Client: What is the target, and where does the binder sit?

Consultant: It is a PqqD family protein from Erysipelotrichales, possibly just one domain. The site spans several strands, their loops and neighboring helices. Every structure and verdict on binding here comes from computation, not experiment.

Client: The target sequence is: MKTYTKPVVNFNKDGNTKNVKTLEDIDTKTLFRINPNYLLRQVADDYVIIPIDDELELSNAIMTPNRSAVFIWNEFLDANTIENVVKKALSKYDVSEETIRRDVRRFVFESLNKKIIEEVN

The starting minibinder, 82 residues long, is: MSEERKRRWAEFEKRAKELLAELAKAGDDKEARQRIAAAYVRAAVELAAALGGKFSLAVILPPKPLLEVLREYVRDEIRRNQ

A model of the two together, with the target as the first chain:
């Protein structure tokens, strides 16, 4: 299992963090996109995420999103930042920004570890 | 794990075993296979809703024959919509 390693902030003599990303930099600048080999599909009246490739790390699993997770999934179908998704979620859900940001970050970082989502350059 | 969570998992596992038995009886009956796929997803979604938090994505490891019938359902649905 591959885990997300939090960035370490390094400063040179000028206080510059040239080679390390903060969580805020990741939120605003890093683009993420759902791995296209995982499909969110409707099965009767329900939604499920199914791997379509036997070579995927989770090829023997299905994933069952709740409605809020479907929202996040759809926002990352095209390359997007955590910050943009947080802003959209704030307009849709009566939940604090802190809670939404924590949950979107957790979704992204856990999905990165499972290779469900990928960083786009 | 709470007693409620244990009960929810046990109910789901019982339902999955019932659906496996139905699948064995269904053979190549496509309509039955589609109904079984939908029933399994419904059971999985109900379990996830009972156990999950706000922005949650539950990972479930289906018995292999149920995963196969679900993939068949999805591939057929994709073909019908092309």
């Amino acid at each position: 299992m591959k885990t997300y390693t939090k960035p370490v902030v390094n400063f040179n003599k000028d206080g510059n963090t040239k080679n390390v990303k903060t969580l805020e930099d990741i939120d605003t600048k890093t683009l993420f996109r759902i791995n296209p080999n995982y499909l969110l599909r409707q099965v009767a009246d329900d939604y499920v995420i199914i791997p379509i490739d036997d070579e995927l790390e989770l090829s023997n699993a299905i994933m069952t999103p709740n409605r809020s997770a479907v929202f996040i999934w759809n926002e990352f179908l095209d390359a997007n930042t955590i910050e943009n998704v947080v802003k959209k979620a704030l307009s849709k859900y009566d939940v604090s920004e802190e809670t939404i940001r924590r949950d979107v970050r957790r979704f992204v970082f856990e999905s990165l570890n499972k290779k469900i989502i990928e960083e786009v350059n | 794990m709470s007693e409620e969570r244990k009960r929810r998992w046990a109910e789901f596992e019982k339902r999955a075993k019932e659906l496996l038995a139905e699948l064995a009886k269904a053979g190549d009956d496509k309509e039955a296979r589609q109904r079984i796929a939908a029933a399994y997803v419904r059971a999985a979604v109900e379990l996830a809703a009972a156990l999950g938090g706000k922005f949650s994505l539950a990972v479930i490891l289906p018995p292999k024959p149920l995963l196969e019938v679900l993939r068949e359902y999805v591939r057929d649905e994709i073909r019908r919509n092309q």

What do the binder swaps R71K and Y73F do?

Consultant: Predicted binding is about the same, so the start remains the running best. Lysine keeps the salt bridge to target D54 and one of two backbone hydrogen bonds. Phenylalanine gives up tyrosine's contacts with target V43 and A44, apparently at little cost.

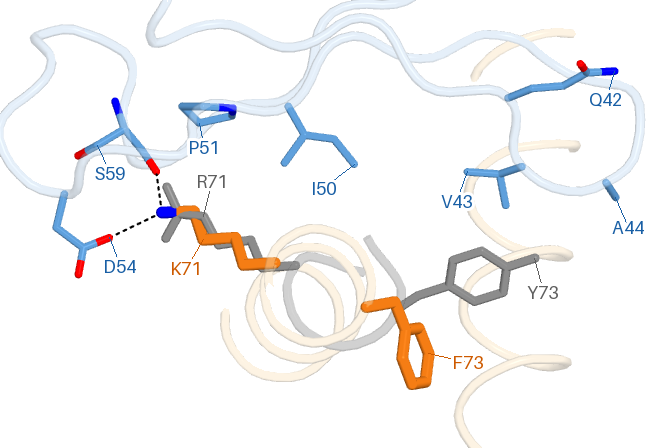
R71K and Y73F near target V43, A44 and D54, with old side chains gray, new ones orange and target residues blue. In every panel, a dashed line is a polar contact in that particular model; the text goes by what most predictions agree on, which may be fewer bonds.

Client: And A48V with V59F?

Consultant: The model sees no real change. Binder position 48 still only grazes target T64. F59 reaches beyond target M63 to L58, K114 and I116, but three hydrogen bonds disappear elsewhere, perhaps offsetting that.

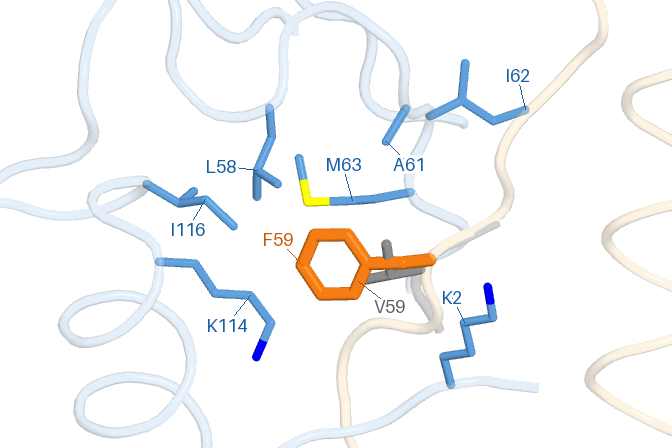
V59F near target L58, M63, K114 and I116.

Client: What about A58M and I60T?

Consultant: This mutant is about as likely to bind, by the model. Both positions lie on the binder's strand and keep their backbone hydrogen bonds to target T64 and I62. Such pairing needs no particular side chain, which may explain the tolerance.

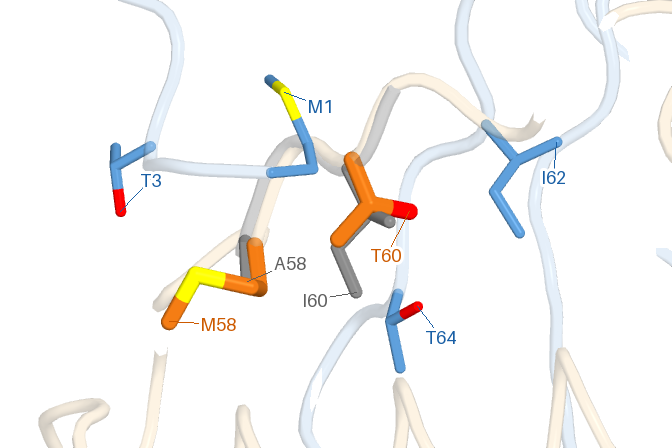
A58M and I60T beside target I62 and T64.

Client: How do Y40V and A44D fare?

Consultant: Predicted binding is far weaker. In the binder's second helix, Y40 rests on target I62, which valine hardly reaches. Aspartate meanwhile presses a charge against that hydrophobic residue. Either could be responsible.

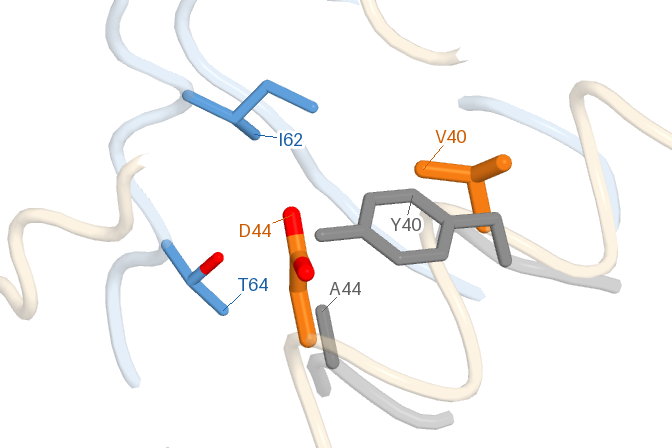
Y40V and A44D near target I62 and T64.

Client: And V45I with L57I?

Consultant: The pair is predicted to bind more weakly. I45 still touches target D46 and T64, while I57 keeps target M63, P65 and F107 and adds A69. These contacts don't explain the decline.

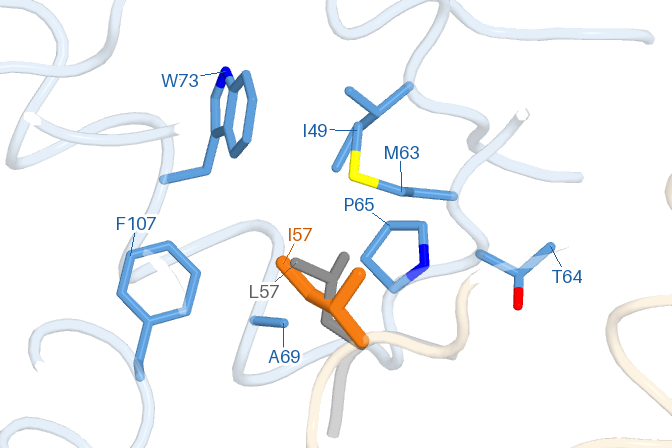
L57I among target M63, P65, A69 and F107.

Client: What happens with A38W and R42Y?

Consultant: Predicted binding holds roughly steady, though the pose shifts. Tryptophan on the second helix covers target V43, V48 and I50, while tyrosine loses the salt bridge to target D46. Gain and loss may cancel.

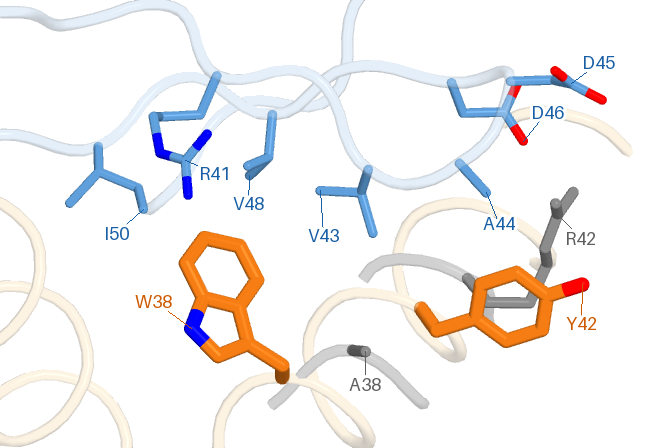
A38W and R42Y near target V43, D46, V48 and I50.

Client: How about Y40L and A44R?

Consultant: That mutant is much less likely to bind, by the model. Leucine still contacts target I62, and arginine meets target T64, but binder P62, R71 and Y73 each lose a contact. Both mutants at this pair remove the aromatic ring and replace a small alanine with a charged residue, so the causes stay entangled.

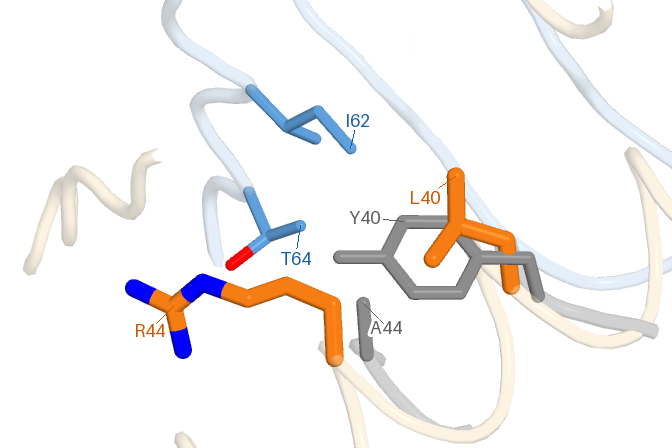
Y40L and A44R near target I62 and T64.

Client: What about S56G and E77D?

Consultant: Predicted binding is stronger, and this becomes the running best. Glycine keeps the backbone pairing with target N66, though the loop's other hydrogen bonds to it vanish. Binder F55 now lies against target R106 and E110, so flexibility may let the loop resettle. D77, in the third helix, retains the salt bridge to target R41. Neither swap is tested alone.

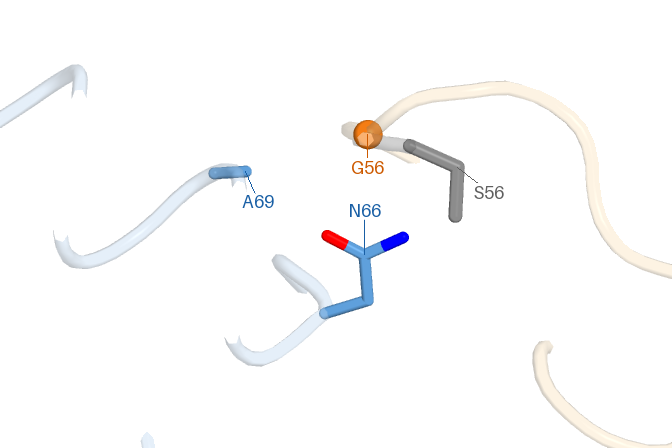
S56G beside target N66 and A69.

Client: And F55R with V74A, on that background?

Consultant: The mutant is predicted to bind more tightly, so both swaps join the running best. Arginine replaces the ring's packing on target R106 and E110 with a salt bridge to E110. Alanine keeps target I50 but lets go of R41. The new charge pair is a plausible cause, though V74A may contribute.

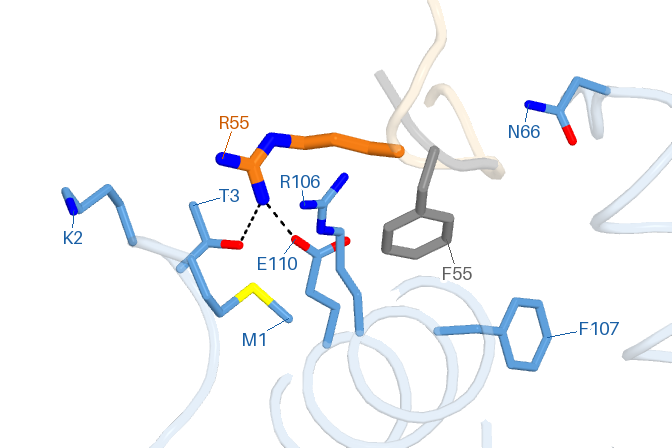
F55R near target R106, F107 and E110.

Client: What do G56Y and I60T bring?

Consultant: Little change in predicted binding, so neither is kept. Tyrosine preserves the pairing with target N66, packs against S68, A69, R106 and F107, and hydrogen-bonds to D103. Threonine still pairs with target I62. Extra contacts need not improve a prediction, and glycine is evidently not the only option at 56.

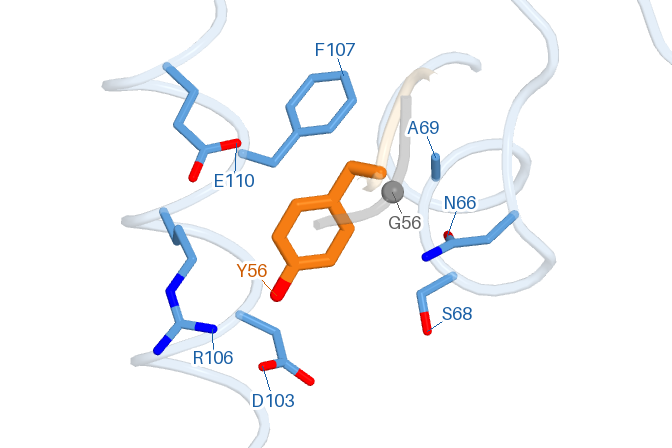
G56Y among target N66, A69, D103, R106 and F107.

Client: And K54E with L70F?

Consultant: By the model, this one is less likely to bind. Glutamate removes a like-charge encounter with target R102 but forms no salt bridge. Phenylalanine touches target I50 and I62, as leucine does. The ring may fit less well, but the contacts don't settle it.

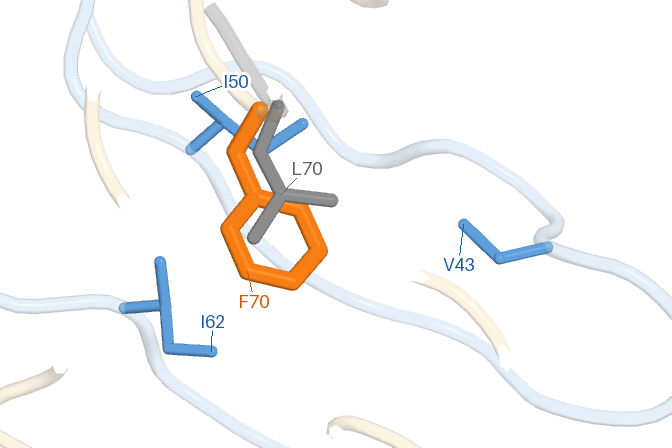
L70F near target V43, I50 and I62.

Client: How do A58Y and P62L turn out?

Consultant: Predicted binding is weaker. Y58 keeps its pairing with target T64, and L62 adds a backbone bond to target N60, yet binder Y40 and L70 both lose target I62. Proline's rigidity may help hold that cluster together, though tyrosine could also disturb it.

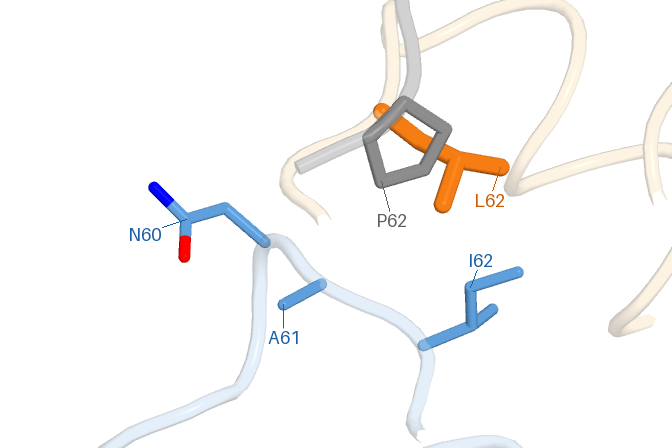
P62L beside target N60, A61 and I62.

Client: What about A58F and I60M?

Consultant: They leave predicted binding essentially level. The backbone bonds to target T64 and I62 persist, and methionine adds packing on I62. Again, these strand positions seem tolerant.

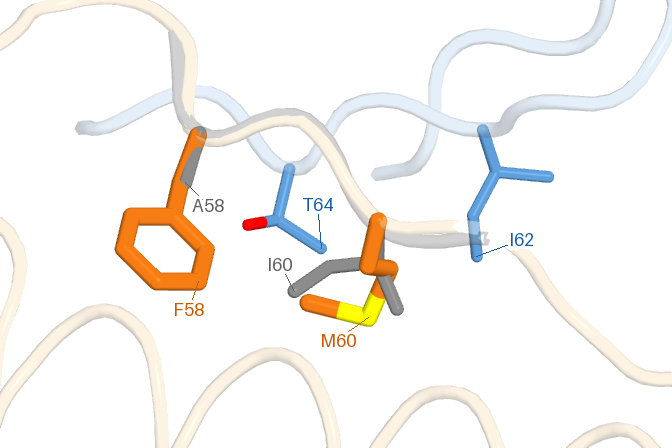
A58F and I60M beside target I62 and T64.

Client: And V41Y with L61F?

Consultant: This mutant is predicted to bind far more weakly. Binder V41 touches only target V48, whereas tyrosine also reaches V43, D46, Y47, I62 and T64. F61 keeps leucine's partners, target N60 and A61. Crowding by the tyrosine is possible, but the contacts show no clear cause.

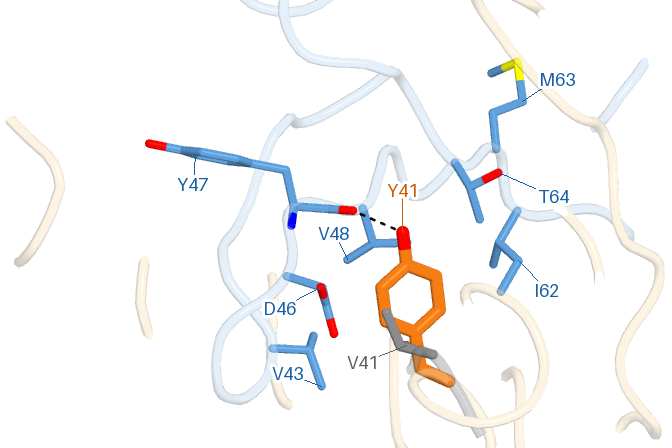
V41Y among target V43, D46, Y47, V48, I62 and T64.

Client: What comes of R42N and L57H?

Consultant: Predicted binding is much weaker. Histidine abandons leucine's hydrophobic seat on target M63, P65 and F107, and neighboring binder G56 loses its pairing with target N66. Asparagine drops the salt bridge to target D46. The R42Y mutant tolerates losing that bridge, so I suspect L57H, although A38W may compensate there.

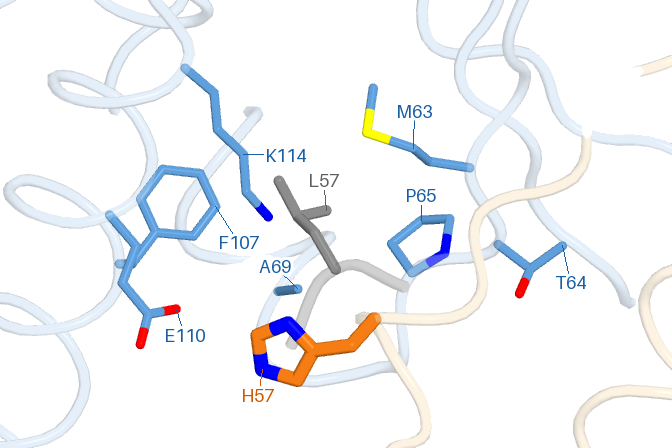
L57H near target M63, P65 and F107.

Client: And A38V with R71L?

Consultant: The model makes this mutant less likely to bind. Valine gains packing on target V43, but leucine cannot make arginine's salt bridge to target D54 or its hydrogen bonds to the P51 and S59 backbone. Since the lysine mutant holds level, positive charge probably matters at 71.

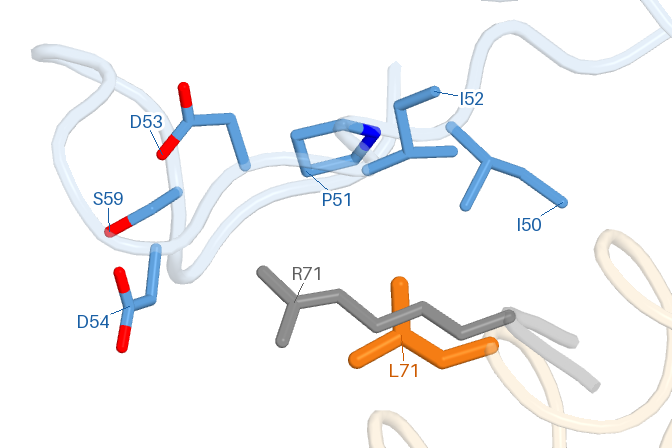
R71L near target P51, D54 and S59.

Client: Which design is best overall?

Consultant: The one carrying F55R, S56G, V74A and E77D. Its predicted binding is far stronger than the start's, and the modelled interface is confident. Its sequence is: MSEERKRRWAEFEKRAKELLAELAKAGDDKEARQRIAAAYVRAAVELAAALGGKRGLAVILPPKPLLEVLREYARDDIRRNQ

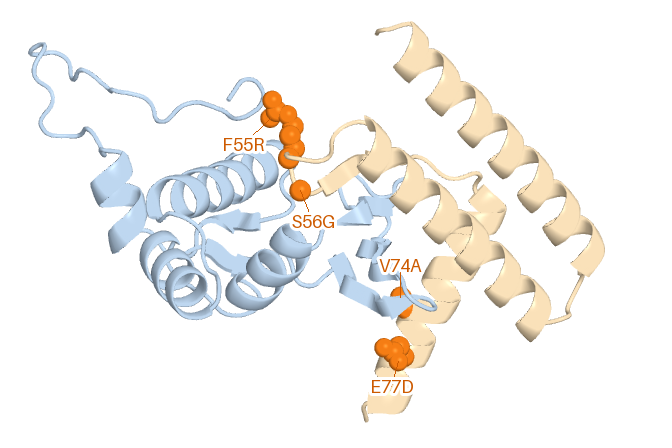
The final complex, with the target pale blue, the binder pale orange and side chains that differ from the start as orange spheres.

Client: So what does this target want from a binder?

Consultant: The predictions favor backbone pairing from binder positions 56, 58 and 60 to target N66, T64 and I62, with some freedom in those side chains. They favor leucine at 57 against target M63, P65 and F107, and binder Y40, P62 and L70 around target I62, with compact residues at 41 and 44. Charges complete the interface: arginine at 55 for target E110, arginine or lysine at 71 for target D54, and an acid at 77 for target R41.

They argue against a polar residue at 57, charge at 44, a hydrophobic residue at 71, and bulk added merely to gain contacts. Because every swap comes with a partner, each preference is an inference.